# A nanobody on a helical face of a molybdenum-binding protein

The nanobody covers a mostly helical surface of the molybdenum-binding protein from *Desulfomonile tiedjei*, where hydrophobic side chains lie among charged ones. All structures and outcomes here come from computation, with nothing measured in a laboratory.

Target: MVLRVRSKIWIENDKGQLVIGTGRLRILQTILETGSINKAAQKLKQPFRAVWGKIKATEERCGFKIVERTSEGSKLTREGLELLWTYTRLRNRCEKFTDTQFSDLFGTSATTQDPKDTAEH

Starting binder: QVQLVESGGGLVQAGGSLRLSCVVSGSISSLDDMGWYRQAPGKQRELVAAITSPGNTIYVDSVKGRFTISKDNAKKTVYLQMNSLKPEDTADYFCNLPKGFLGEPGVWGQGTQVTVSS

Predicted structure:
């Protein structure tokens, strides 16, 4: 029998509302890669208004802008980029710790799954 | 206390290749947060590539398929392999170690110049 560990981490504000998790991380990463909310929505196979709505919700919940318009599309603000990297760093460190603990407690090798297998938040 | 030193820049003809190195000195827990940025004259610094998690990377669309970010934990070094270079890749290239969230600056190197001639 082969067992594997998986973990999910998301950040909430003081009202318990989702600020960022795996799903919003994918949105920010895709905007960073494409330079456009519209192109990001297409790549994520989501309606533009749904992606835009999630961005605006995160901005309201964290209290700062994370995306701004440019003459050629959109880019992450300094704060948006910092949120992206800081959340990514938190997740990476927690996953590494969890994988190590799993190996120690269950006596098996930890296996990293394809990122697409991670549940959305 | 932590210092980042970039190297490997220079003048290269279009279509050529360069490998940039970013050596980290000082105490550091992981290279997995590090990335490469570039800044062309008169433009804002932009992301080029980053290591986002073990086995995961991000590339901006303009460099996908041409640039590869990698690391060597034993040497405390992050690399950027740049192939099929174009004149629009001309910029100062910086590596970055994020340090905190809002109000805390990350650690940046002093940069290495890449110039791509036609």

Numbering runs sequentially along each chain, without an antibody scheme. Initially, binder Leu47, Ala50, Thr52 and Ile58 gather around target Trp85. Binder Asp33 forms salt bridges with target Arg89 and Arg93, while binder Phe101 and Leu102 rest against target Phe64 and Glu82.

## p.Tyr59Leu

Does replacing this CDR2 tyrosine with leucine matter? The variant ranks about the same and is not kept. Tyr59 has no lasting contact and leucine only grazes target Leu32, so the ring appears dispensable.

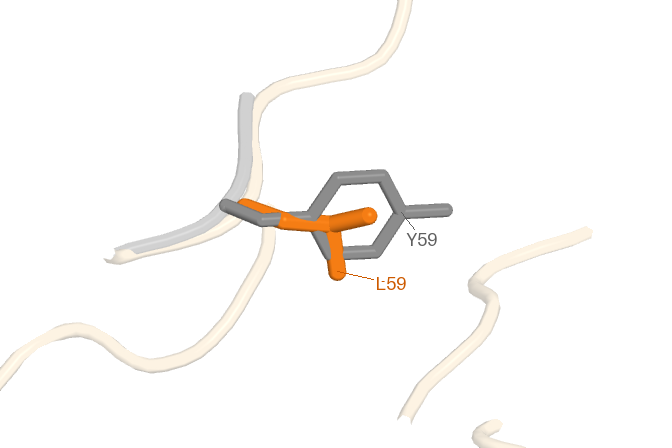
The p.Tyr59Leu edit, old side chain gray and new orange, with no target residue (blue in other close-ups) near enough to draw. Here and below, any dashes link polar atoms that lie close in one sampled model; the text goes by what most predictions agree on, which may be fewer bonds.

## p.Asp33Glu/p.Ile58Leu/p.Pro98Arg

What follows from editing all three CDRs together? The calculation disfavors it. Originally, Asp33 pairs with the target arginines, Ile58 touches target Trp85, and the Pro98 backbone hydrogen-bonds to target Arg89. The variant cannot be placed reliably. A new arginine near Arg89 might be repelled, but no edit can be singled out.

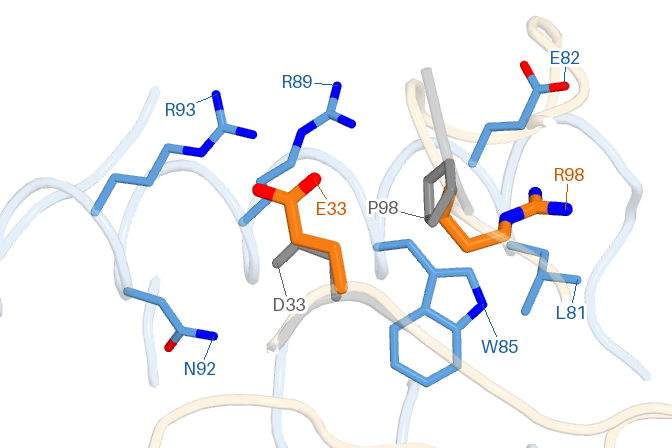
The p.Asp33Glu/p.Pro98Arg edits overlaid on the earlier pose, with target Trp85, Arg89 and Arg93.

## p.Ile58Leu

How does the CDR2 leucine fare alone? It ranks level with the best design so far, and Ile58 stays. Its placement is uncertain, but an equally large hydrophobic side chain could plausibly replace isoleucine against target Trp85.

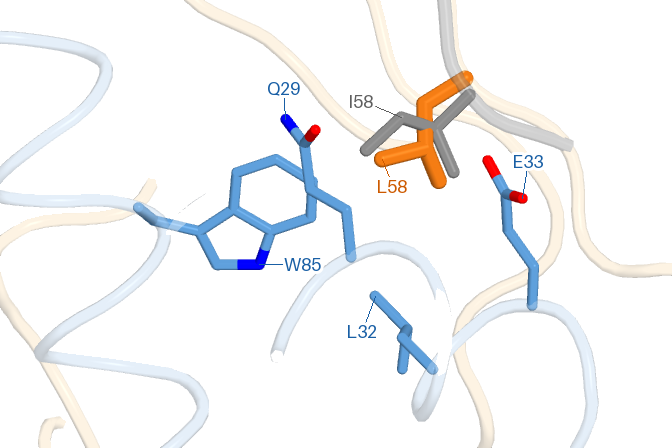
The p.Ile58Leu edit overlaid on the earlier pose, near target Leu32 and Trp85.

## p.Pro54Gln/p.Ile58Tyr

What if CDR2 takes a glutamine and a tyrosine? Binding is predicted to weaken. Pro54 lies against target Asn92 and Ile58 against target Trp85, whereas the replacements have no dependable modelled position. A looser loop or crowding by the ring could be responsible.

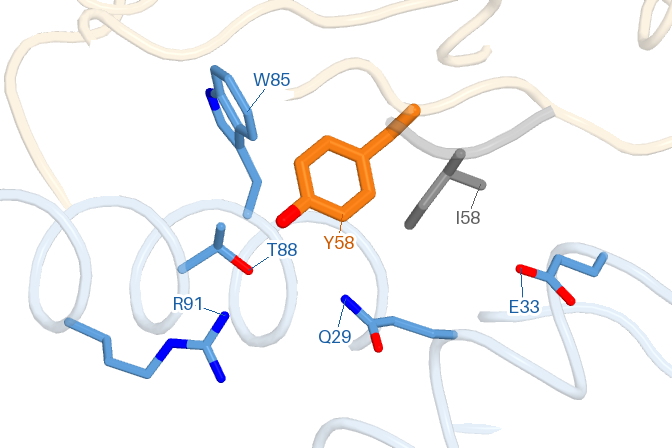
The p.Ile58Tyr edit with target Trp85, Thr88 and Arg91.

## p.Asp32Asn/p.Asp33Asn/p.Gly100His

What happens when two CDR1 acids become amides and a CDR3 glycine becomes histidine? The variant ranks worse. Asp32 has no stable partner and Gly100 merely brushes target Arg89, but Asp33 makes salt bridges that neutral asparagine cannot. That loss is a reasonable suspect, though the edits are combined and the new contacts unknown.

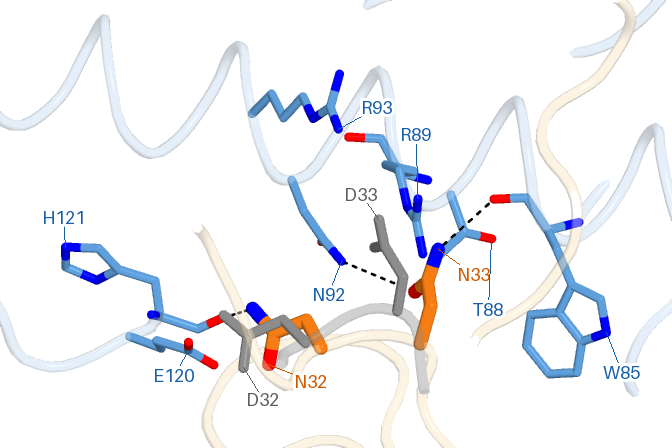
The p.Asp32Asn/p.Asp33Asn edits with target Trp85, Arg89 and Arg93.

## p.Thr52Arg/p.Phe101Trp/p.Leu102Ile

How does a CDR2 arginine combine with reshaped CDR3 hydrophobes? This variant is disfavored. Thr52 originally meets target Trp85; Phe101 covers target Phe64, Glu82, Leu83 and Thr86; Leu102 reaches target Phe64, Glu79 and Glu82. Extra bulk or altered branching may disturb either patch, but no trustworthy arrangement emerges to show which.

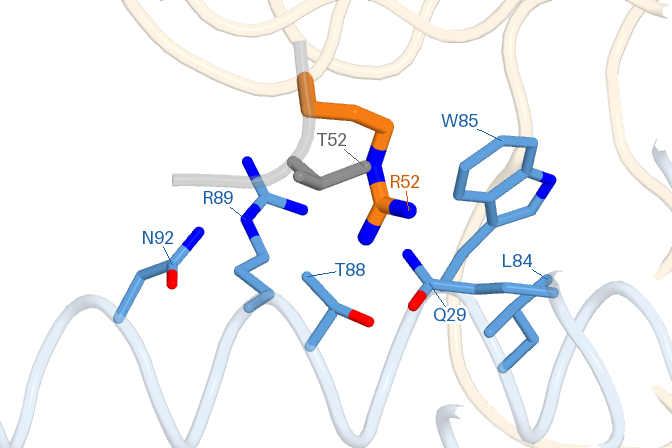
The p.Thr52Arg edit with target Trp85, Thr88 and Arg89.

## p.Ile58Val

What does trimming one carbon from this CDR2 side chain do? The variant is predicted to bind more weakly. Its geometry is unsettled, but since leucine is tolerated, valine may be too short to preserve isoleucine's contact with target Trp85.

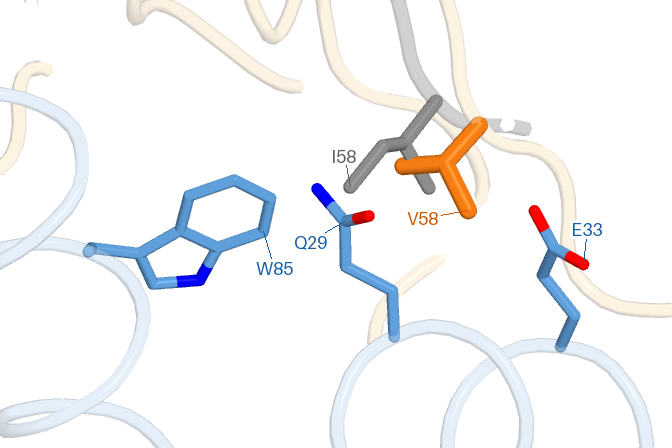
The p.Ile58Val edit with target Gln29, Glu33 and Trp85.

## p.Pro54Gln/p.Ile58His/p.Lys99Asp

What about two polar CDR2 replacements with a CDR3 charge reversal? Together they rank worse. Pro54 and Ile58 contact target Asn92 and Trp85 respectively, while Lys99 scarcely reaches target Arg89. The new contacts are unresolved; histidine may be too polar for position 58, although its effect is not isolated.

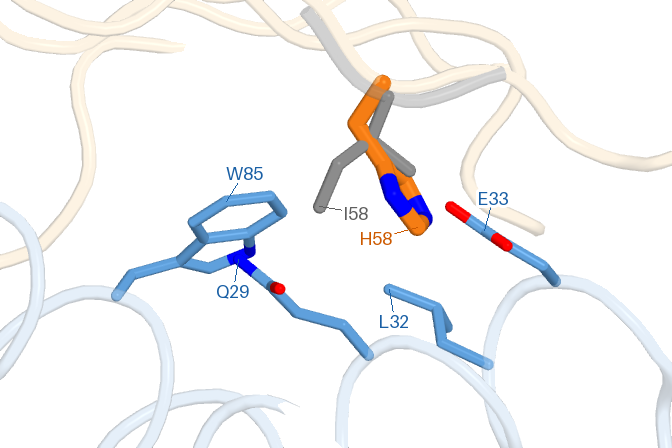
The p.Ile58His edit overlaid on the earlier pose, near target Leu32 and Trp85.

## p.Thr52Lys

How does lysine alone fare at this CDR2 position? The calculation disfavors it. Threonine sits against target Trp85, while the lysine variant finds no convincing placement. As with arginine, a long, positive side chain may suit this spot near the target's arginines poorly.

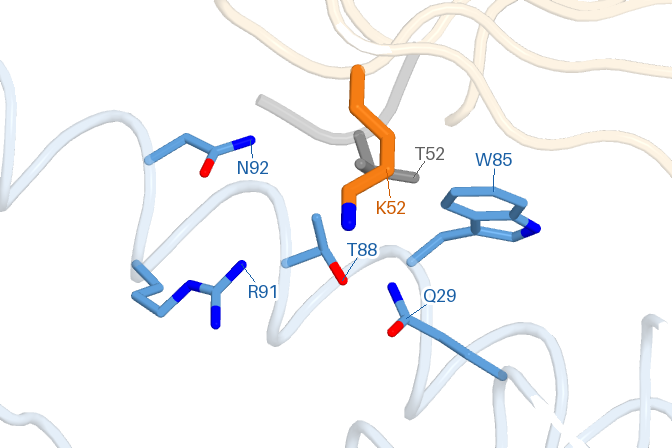
The p.Thr52Lys edit with target Trp85, Thr88 and Arg91.

## p.Asp32Gln

Does the charge at CDR1 position 32 count? The ranking hardly moves, so the starting binder remains the best design so far. Aspartate has no consistent contact, and glutamine just skims target Arg93. Binder Tyr37 and Gln44 gain contacts with target Glu82 and Arg78, without evident benefit.

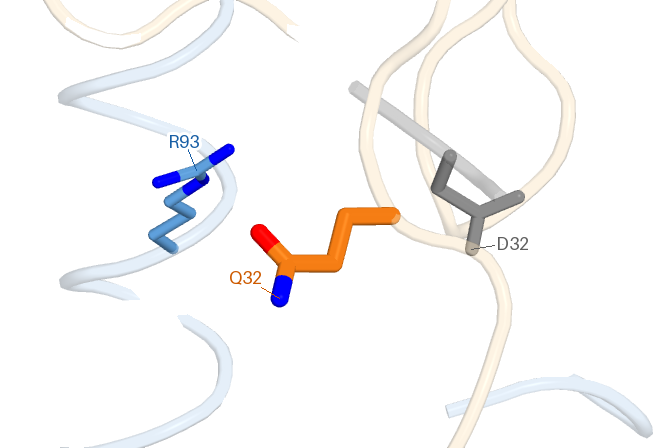
The p.Asp32Gln edit beside target Arg93, with the old binder overlaid on the new pose.

## p.Met34Val/p.Thr52Pro

What do valine in CDR1 and proline in CDR2 bring? The variant ranks better, and both edits carry forward. Pro52 keeps threonine's contact with target Trp85, adds target Thr88, and hydrogen-bonds through its backbone to target Asn92. Val34 lightly touches Trp85, where Met34 had no steady contact.

Elsewhere, binder Tyr37 settles against target Glu82 and Trp85, and binder Gln44 hydrogen-bonds to target Arg78. Proline's compact ring may suit the flat tryptophan, but credit belongs to the pair.

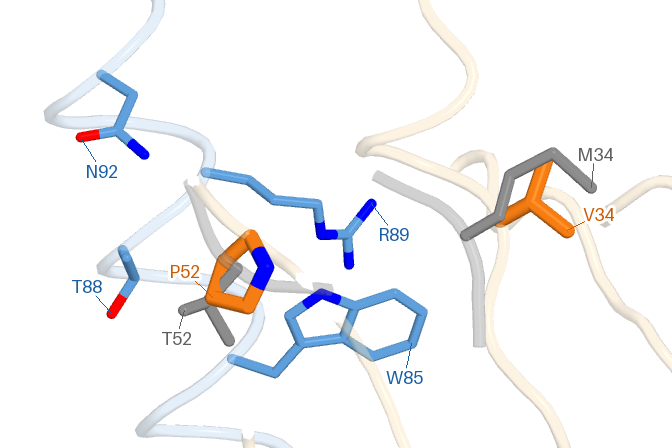
The p.Met34Val/p.Thr52Pro edits with target Trp85, Thr88 and Asn92, the old binder overlaid on the new pose.

## p.Leu102Met

How does methionine compare with leucine in CDR3? It is predicted to bind more tightly and is kept. Both touch target Glu79 and Glu82, but methionine gives up target Phe64. Its flexible chain may fit the glutamates' carbon stems better, though the contacts alone do not explain the gain.

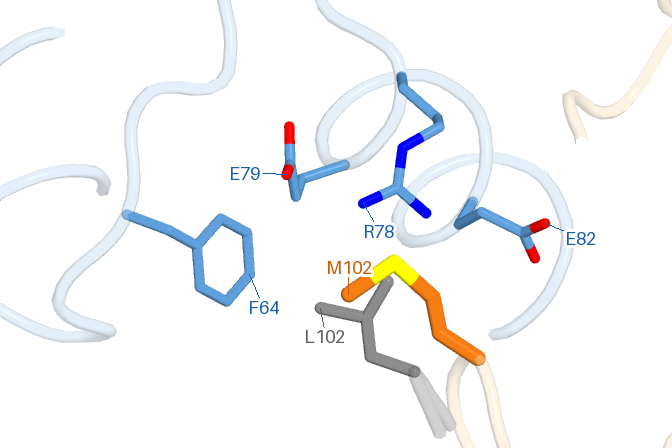
The p.Leu102Met edit with target Phe64, Glu79 and Glu82.

## p.Pro54Ala

What if this CDR2 proline becomes alanine? The calculation favors the edit, which joins the best design so far. Pro54 by now leans on target His121; Ala54 instead makes a backbone hydrogen bond to target Asn92. Alanine has the backbone NH that proline lacks, which may help.

Binder Asp33 also gains contact with target Trp85, while binder Tyr37, Pro52 and Ile58 lose their respective links to target Trp85, Asn92 and Leu84.

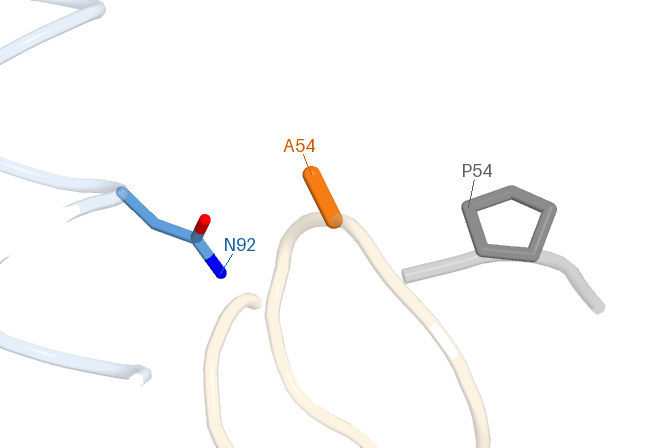
The p.Pro54Ala edit beside target Asn92, with the old binder overlaid on the new pose.

## p.Leu31Ile/p.Asn56Thr/p.Thr57Lys

What comes of one CDR1 edit and two neighboring CDR2 edits? The variant ranks better, and all three are retained. None of these positions holds a lasting target contact before or after, so contacts offer no explanation. An indirect effect on loop shape is possible.

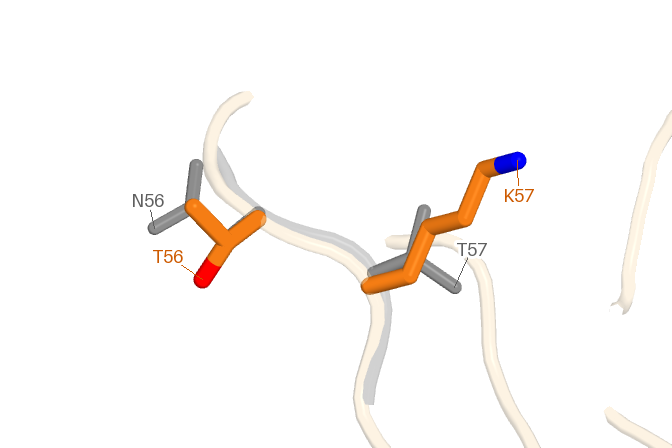
The p.Asn56Thr/p.Thr57Lys edits, with no target residue close enough to draw.

## p.Ser53Thr/p.Gly100Gln

What happens when small residues in CDR2 and CDR3 grow? Predicted binding is weaker, and neither edit is kept. Ser53 hydrogen-bonds to target Asn92, and the Gly100 backbone to target Arg89. Both bonds give way to glancing contacts, suggesting that added bulk upsets the geometry at one or both sites.

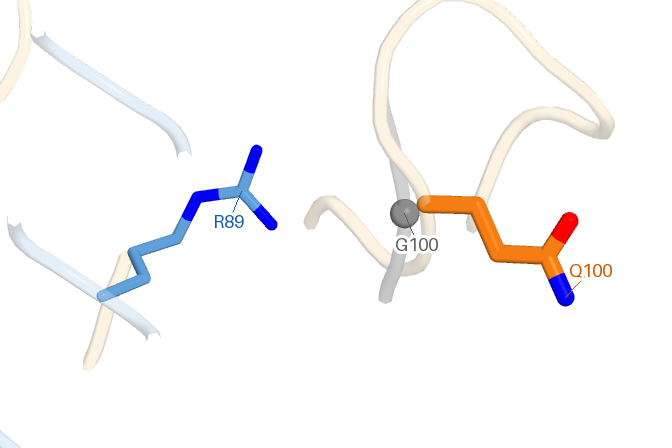
The p.Gly100Gln edit beside target Arg89.

## p.Ser53Ala/p.Ala54Met

How do alanine and methionine fare side by side in CDR2? They rank worse and are dropped. Met54 preserves the backbone bond to target Asn92 and adds packing there, but Ala53 loses serine's hydrogen bond. Both variants lacking that bond are disfavored, which suggests it matters, though neither isolates it.

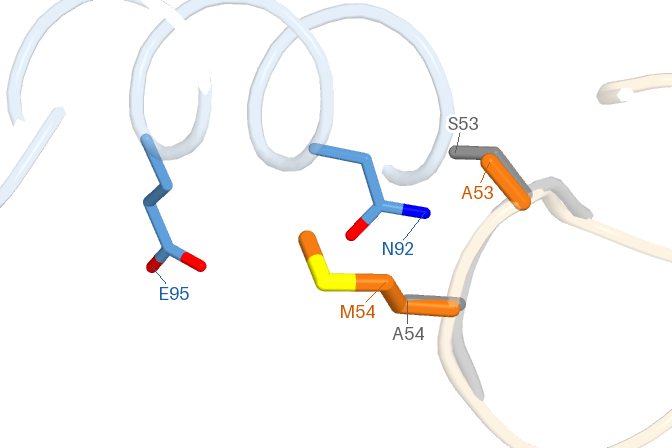
The p.Ser53Ala/p.Ala54Met edits with target Asn92 and Glu95.

## The resulting design

The overall best carries p.Leu31Ile/p.Met34Val/p.Thr52Pro/p.Pro54Ala/p.Asn56Thr/p.Thr57Lys/p.Leu102Met. It ranks far better than the start, with a confidently predicted interface.

Final binder: QVQLVESGGGLVQAGGSLRLSCVVSGSISSIDDVGWYRQAPGKQRELVAAIPSAGTKIYVDSVKGRFTISKDNAKKTVYLQMNSLKPEDTADYFCNLPKGFMGEPGVWGQGTQVTVSS

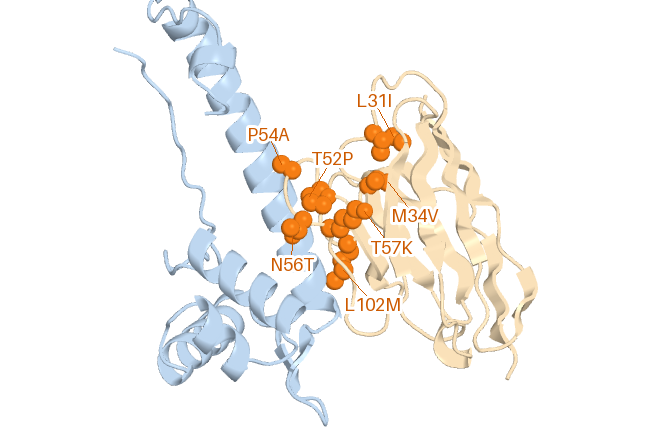
The whole final complex, target pale blue and binder pale orange, with side chains that differ from the start as orange spheres.

## What this target wants

The predictions favor a hydrophobic cradle for target Trp85, built from binder Leu47, Ala50, Pro52, Ile58 and Pro98. Position 58 accepts isoleucine or leucine. In CDR3, aromatic Phe101 and flexible Met102 cover target Glu82 and its neighbors.

Around this core, the favored polar arrangement pairs acidic binder Asp33 with target Arg93, small binder Ser53 and Ala54 with target Asn92, and the binder's Gly100 backbone with target Arg89. Framework Tyr37 and Gln44 add hydrogen bonds to target Glu82 and Arg78.

The calculations argue most directly against lysine at binder position 52 and valine at 58. More tentatively, since the evidence comes from combined edits, they discourage arginine at 52 or 98, aromatic rings at 58, and replacing Asp33, Ser53 or Gly100.